Student: What are we starting from?

Tutor: The target is a DUF4873 domain-containing protein from an Acidimicrobiia bacterium: MSYQGYVRVIGEGGNILDVVEASLGAIDHPGHRWGGTMIVWSGGALDGKTMMVDLEVPGSFRAPALILPGPVSGKQRQVSVLGSGDSPFGS

The binder is a nanobody: QVQLQESGGGLVQPGGSLRLSCAASGLISSVNVTSWYRQAPGKERELVATTSGDGDYIQYADSVKGRFTISRDNAKNTVSLQMNSLKPEDTAVYYCNLLNILGGIYRSYWGQGTQVTVSS

In silico complex, binder last:
Amino acid sequence: MSYQGYVRVIGEGGNILDVVEASLGAIDHPGHRWGGTMIVWSGGALDGKTMMVDLEVPGSFRAPALILPGPVSGKQRQVSVLGSGDSPFGS
Amino acid sequence: QVQLQESGGGLVQPGGSLRLSCAASGLISSVNVTSWYRQAPGKERELVATTSGDGDYIQYADSVKGRFTISRDNAKNTVSLQMNSLKPEDTAVYYCNLLNILGGIYRSYWGQGTQVTVSS
């Protein structure tokens, strides 16, 4: 299953850090069974930091994920997502 | 292609120490996660410790916190696991795993494992 759309990115204190477009799917890995990419604006809250967050797919539960900054394209940066636990999108 | 080589396993007495190393070769993205897993006979492989390629994220299994330390030397593409205060329940084959992320493609690589035996 996969998800393409907006997600809320929630920080350590429960604060919404950003709302970004994400492309999420399954990963074949024992520690990270789902993940994908997010597109963030350069210089924003998510730019340039590896960090734990919760991701909220609309209408679903908040799921923990590690986000890892990747290559810059223009004013945007690709951020990789390594999810933990159950996938928060379609089963 | 990425290849991983573990080293540093062996036989030690309870309370002893060992240092495992995982040397990586090949095309390794700065966007990666390197982890140590272990598997004892008859048990499922379990996460022991993990670190991100930039070193900003580190996590340990509860059973090893305060005794094990994961570290990274990016100049040598090597991740190490310092294991102190070893217990018989730490006996297992220890595996290095690299989750490499290049161009949005996720690839997982495993080493062949190194045996750690903690026995009197």

Numbering runs sequentially along each chain. Structures and outcomes alike are computed, with each effect drawn from comparing predicted interfaces, so nothing here is measured.

Student: How does the nanobody sit?

Tutor: Its CDR3 lies across target Ile27, His29, Gly36, Ser80 and Leu82. CDR1 meets target Leu68 and Leu82, and CDR2 reaches target Thr50, Met52 and Leu66. Framework residues Tyr37 and Trp110 rest against target Pro30.

Student: The first trial puts phenylalanine in place of Tyr106, in CDR3. Is affinity likely to rise or fall?

Tutor: It is predicted to rise, making this the current lead. Hydrogen bonds to the backbone of target Gly36 and Val81 disappear, but the ring still meets Ile27, Gly36 and Leu82. Perhaps those bonds never repay the cost of burying a hydroxyl.

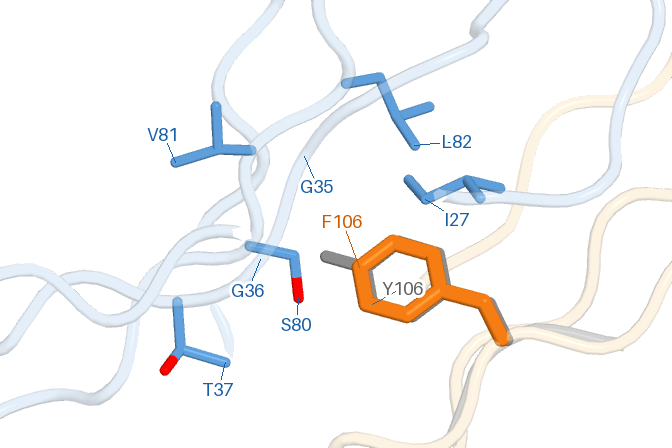
Phenylalanine in place of Tyr106 near target Ile27, Gly36 and Leu82, with the old side chain gray, the new orange and the target blue. The close-ups each come from a single predicted structure, whose polar contacts are dashed; the description keeps to bonds found in a majority of the models.

Student: Are valine in place of Ile101, leucine in place of Phe106 and threonine in place of Ser108 an improvement or a liability?

Tutor: A large predicted liability. Positions 101 and 106 both lose target Leu82, and 106 also loses Gly36. Added contact with target His29 apparently cannot compensate for the shorter side chains.

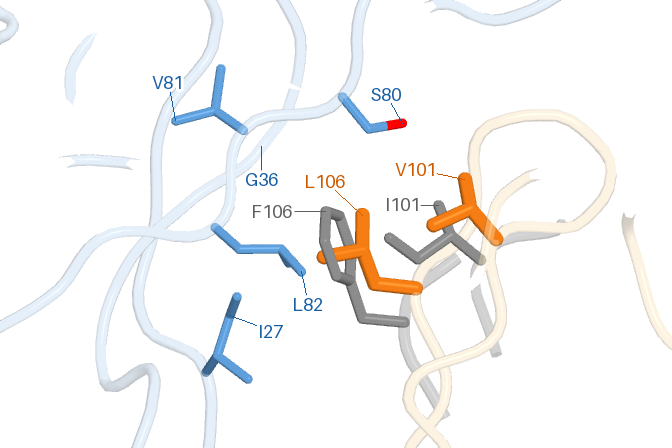
Leucine in place of Phe106 and valine in place of Ile101, near target Ile27 and Leu82.

Student: Are aspartate in place of Val33, glutamine in place of Tyr57 and threonine in place of Leu99 harmful or helpful?

Tutor: Very harmful in the prediction, which finds no reliable placement. All three make greasy contacts more polar: positions 33 and 99 face target Leu82, and 57 faces Met52 and Leu66.

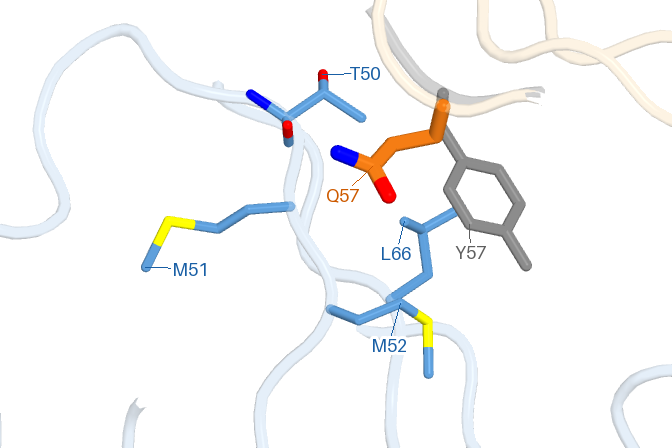
Glutamine in place of Tyr57, overlaid on the earlier pose near target Met52 and Leu66.

Student: Does arginine in place of Tyr57 alone impair binding?

Tutor: Yes, predicted binding falls sharply, and the docking becomes uncertain. A flexible, charged chain probably substitutes poorly for a ring against target Met52 and Leu66.

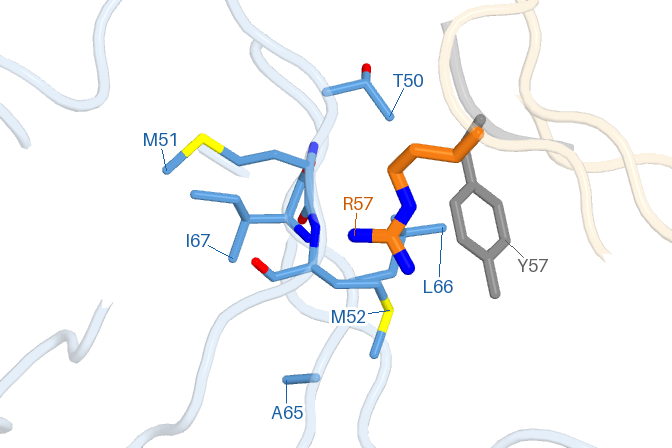
Arginine in place of Tyr57, overlaid on the earlier pose near target Met52 and Leu66.

Student: Would glycine in place of Asp56, alanine in place of Gly104 and threonine in place of Ser108 gain or lose affinity?

Tutor: They are expected to gain, and become the current lead. Thr108 lies against target His29 and hydrogen-bonds to the Asp28 backbone, both of which serine only grazes. Binder Leu99 also reaches target His32. Positions 56 and 104 now make little contact, but this trial cannot divide the credit.

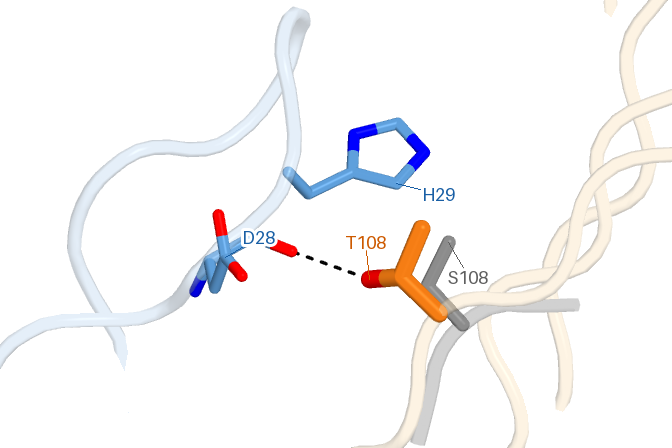
Threonine in place of Ser108, beside target Asp28 and His29.

Student: Do lysine in place of Tyr57, leucine in place of Gly103 and histidine in place of Thr108 improve binding?

Tutor: They are a severe predicted liability, leaving no dependable pose. Lysine may repeat arginine's mismatch, though either other replacement could contribute.

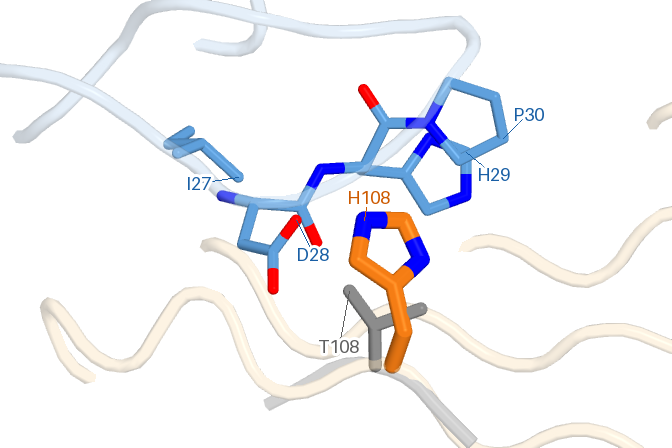
Histidine in place of Thr108, overlaid on the earlier pose near target Asp28 and His29.

Student: Does aspartate in place of Gly56 help or harm?

Tutor: Neither; it is modelled as roughly neutral, so glycine stays. Aspartate only brushes target Lys49 and Thr50, suggesting that the earlier gain comes from position 104 or 108.

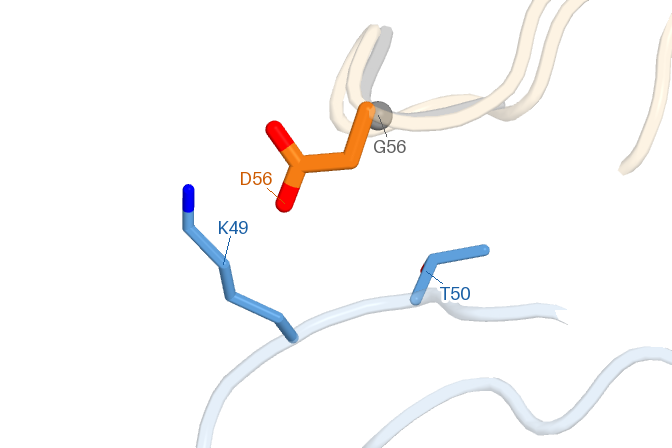
Aspartate in place of Gly56, near target Lys49 and Thr50.

Student: Is binding impaired by phenylalanine in place of Tyr57, glutamine in place of Gly103 and histidine in place of Thr108?

Tutor: Yes, badly, by prediction. Glutamine might crowd target Gln78 and Ser80, or histidine might disrupt the bond to target Asp28, but without a trustworthy pose the cause stays open.

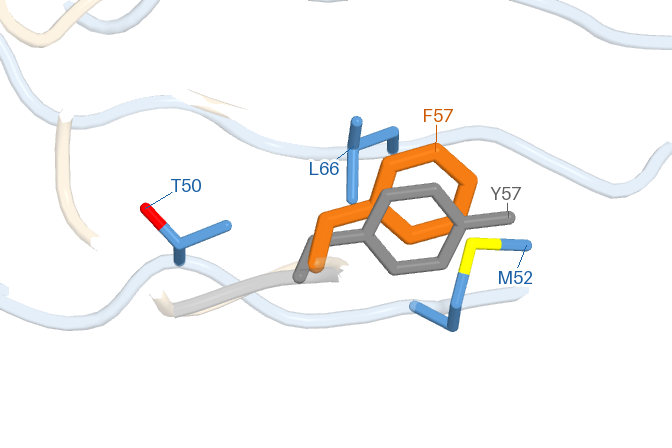
Phenylalanine in place of Tyr57, overlaid on the earlier pose near target Met52 and Leu66.

Student: What happens to affinity with valine in place of Asp54, arginine in place of Leu99 and tyrosine in place of Ile101?

Tutor: A large loss is expected, with no settled binding position. Valine's side chain cannot hydrogen-bond to target Thr50, while the others bring charge and bulk toward target Leu82.

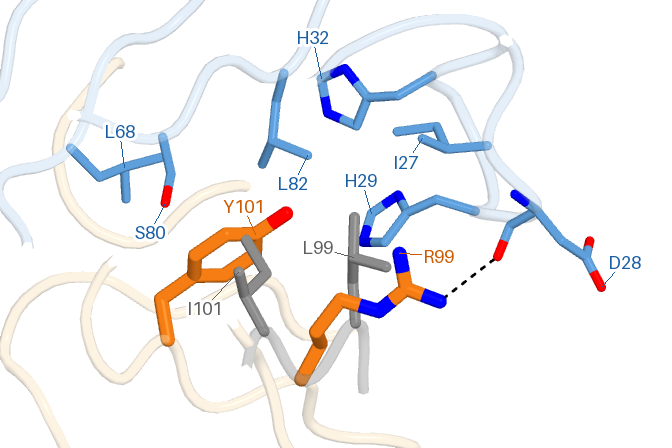
Arginine in place of Leu99 and tyrosine in place of Ile101, near target His29 and Leu82.

Student: Are isoleucine in place of Val31, leucine in place of Val33 and asparagine in place of Asp54 an asset or a liability?

Tutor: Together they improve predicted binding and become the current lead. Ile31 keeps target Leu68 and adds Gly70, Leu33 keeps Leu82, and Asn54 preserves the Thr50 hydrogen bond. The binder's Gly103 backbone gains a bond to target Gln78, while Leu99 loses target His32. Slightly larger hydrophobic groups may fit more snugly, though no replacement is isolated.

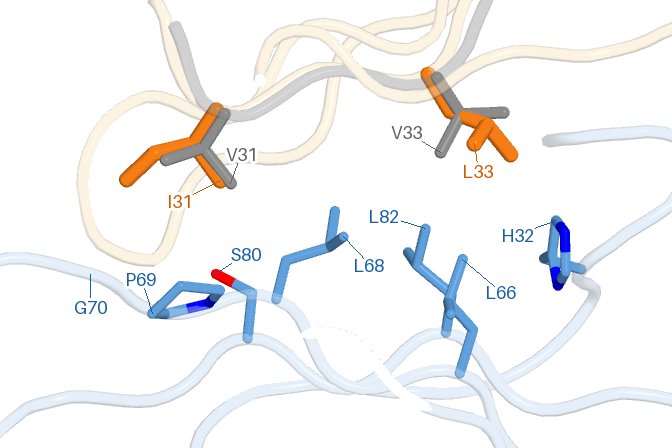
Isoleucine in place of Val31 and leucine in place of Val33, near target Leu68, Gly70 and Leu82.

Student: Is phenylalanine in place of Tyr57 harmful or helpful by itself?

Tutor: Roughly neutral in the prediction, and tyrosine stays. Either ring covers target Met52 and Leu66, so the hydroxyl seems dispensable. That points to positions 103 and 108 in the earlier combination.

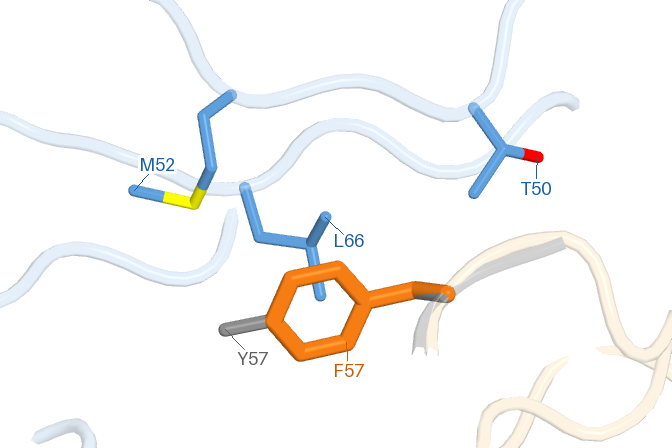
Phenylalanine in place of Tyr57, against target Met52 and Leu66.

Student: Does glycine in place of Ala104 impair binding?

Tutor: No, predicted binding holds, although binder Ile101 loses target Leu82 and Gly103 loses its bond to target Gln78. Alanine stays, but it only skims the target, leaving Thr108 the likeliest source of their shared gain.

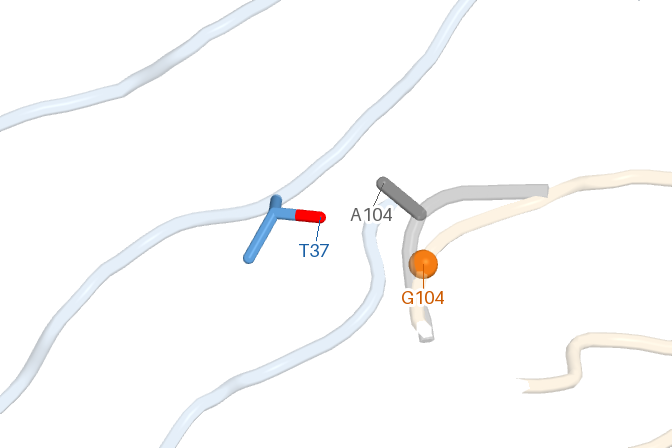
Glycine in place of Ala104, near target Thr37.

Student: Would proline in place of Gly103, lysine in place of Phe106 and serine in place of Thr108 raise or lower affinity?

Tutor: Predicted affinity drops steeply, and the binder shifts. Proline touches target Gln78 without the backbone bond, lysine keeps only Ile27, and serine loosens its hold on Asp28 and His29.

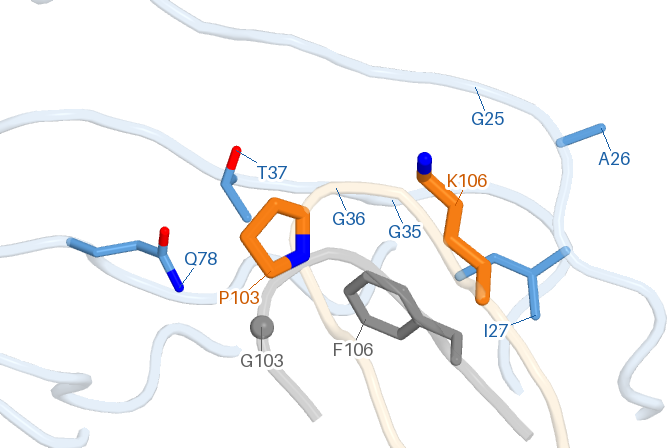
Lysine in place of Phe106 and proline in place of Gly103, near target Ile27 and Gln78.

Student: Do valine in place of Leu99, arginine in place of Ala104 and leucine in place of Thr108 improve matters?

Tutor: They are a major predicted liability, with no convincing pose. Valine may fall short of target Leu82, and leucine lacks a hydroxyl for the Asp28 backbone. Arginine's part is unclear.

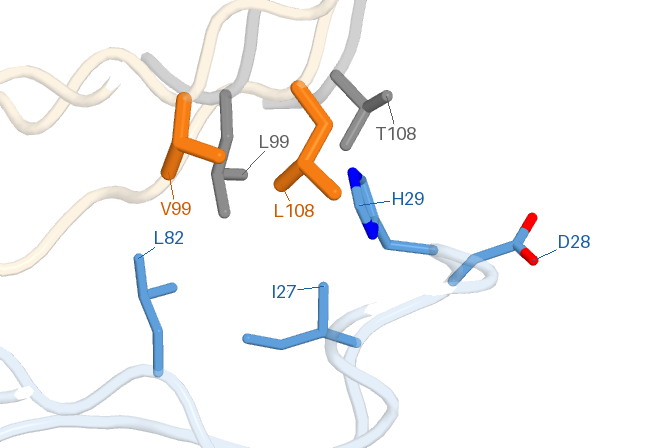
Leucine in place of Thr108 and valine in place of Leu99, near target Asp28, His29 and Leu82.

Student: Do tyrosine in place of Ile31, proline in place of Ser52 and isoleucine in place of Phe106 harm or help?

Tutor: The modelled harm is large. The binder moves, Tyr31 finds no stable partner, and Ile106 retains only target Ile27. Pro52 touches target Thr50, but hydrogen bonds to Thr50 and Gln78 vanish.

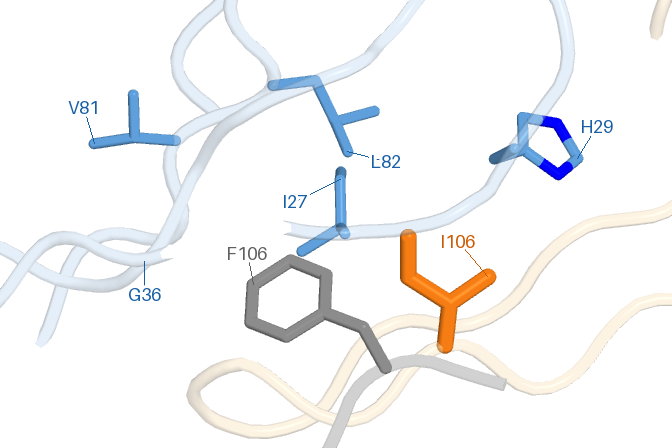
Isoleucine in place of Phe106, near target Ile27, Gly36 and Leu82.

Student: Does arginine in place of Ser52, in CDR2, impair binding?

Tutor: Yes, greatly, in the prediction. Arginine bonds to target Thr50 and touches Leu68 and Pro69, yet binder Asn54, Tyr57 and Gly103 lose target Thr50, Met52 and Gln78 respectively. Its bulk seems to displace more useful contacts.

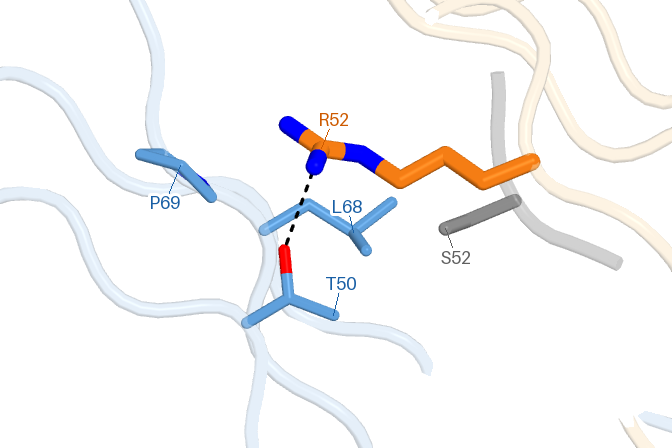
Arginine in place of Ser52, near target Thr50, Leu68 and Pro69.

Student: How does affinity fare with serine in place of Leu99, asparagine in place of Ile101 and glutamine in place of Phe106?

Tutor: It is expected to plunge, and no clear pose emerges. Polar groups now surround target Leu82, probably dismantling the hydrophobic cluster.

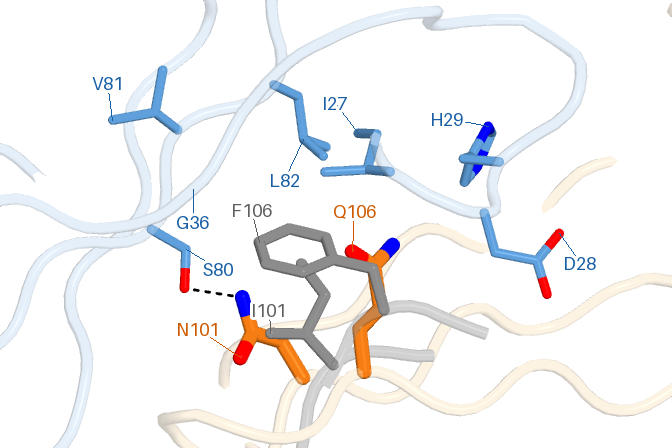
Asparagine in place of Ile101 and glutamine in place of Phe106, near target Ile27, Ser80 and Leu82.

Student: Is histidine in place of Asn97, in CDR3, an improvement or a liability?

Tutor: A large predicted liability. The ring touches target His29 and Pro30 but forfeits the His29 hydrogen bond. Binder Ile101 and Thr108 lose contacts too, suggesting that asparagine helps seat the loop.

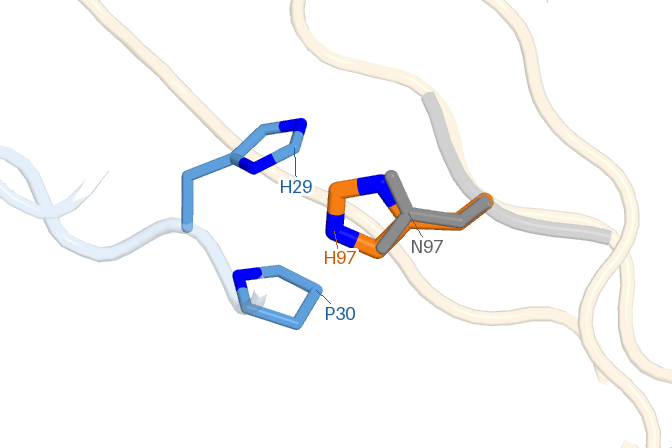
Histidine in place of Asn97, beside target His29 and Pro30.

Student: Are glutamine in place of Gly56, leucine in place of Asn97 and leucine in place of Phe106 harmful or helpful?

Tutor: Strongly harmful, as computed. Gln56 gains a hydrogen bond to target Thr50, but Leu97 loses the one to His29, and Leu106 misses Gly36 and Leu82.

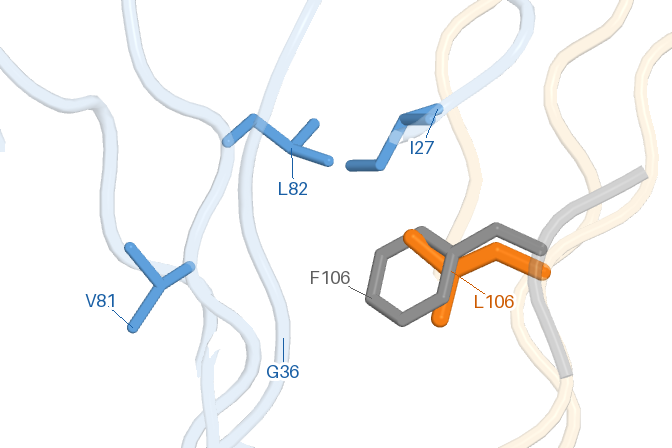
Leucine in place of Phe106, near target Ile27, Gly36 and Leu82.

Student: Which design is best overall?

Tutor: The current lead, predicted to bind far better than the start, with a confidently modelled interface. It carries Ile31, Leu33, Asn54, Gly56, Ala104, Phe106 and Thr108: QVQLQESGGGLVQPGGSLRLSCAASGLISSINLTSWYRQAPGKERELVATTSGNGGYIQYADSVKGRFTISRDNAKNTVSLQMNSLKPEDTAVYYCNLLNILGAIFRTYWGQGTQVTVSS

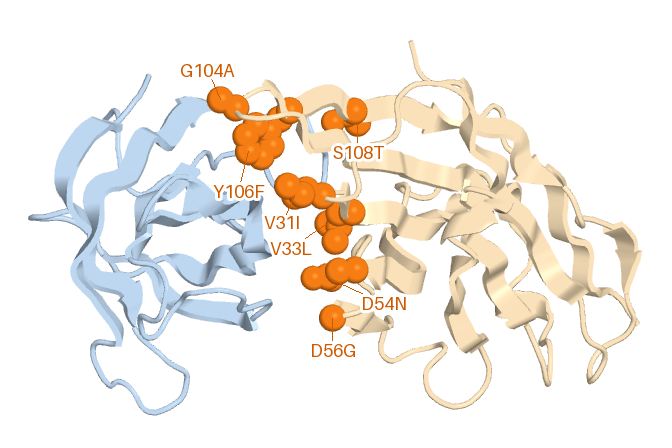
The final complex, with the target pale blue, the binder pale orange and side chains differing from the start as orange spheres.

Student: What does this target want from a binder?

Tutor: The predictions favor hydrophobic cover around target Leu82, from binder Leu33, Leu99, Ile101 and Phe106, with Ile31 against target Leu68. They favor an aromatic ring at binder position 57, over target Met52 and Leu66, and retain framework Tyr37 and Trp110 against target Pro30. Compact polar residues suit the hydrogen bonds: binder Asn97 to target His29, Thr108 to the target's Asp28 backbone, and Asn54 to target Thr50. Binder positions 56 and 104 tolerate the small exchanges tried.

The predictions argue against arginine at binder positions 52 and 57, and histidine at 97. On evidence from combined replacements, they also discourage losing the ring at 106, enlarging Gly103, and shrinking or polarizing the side chains around target Leu82.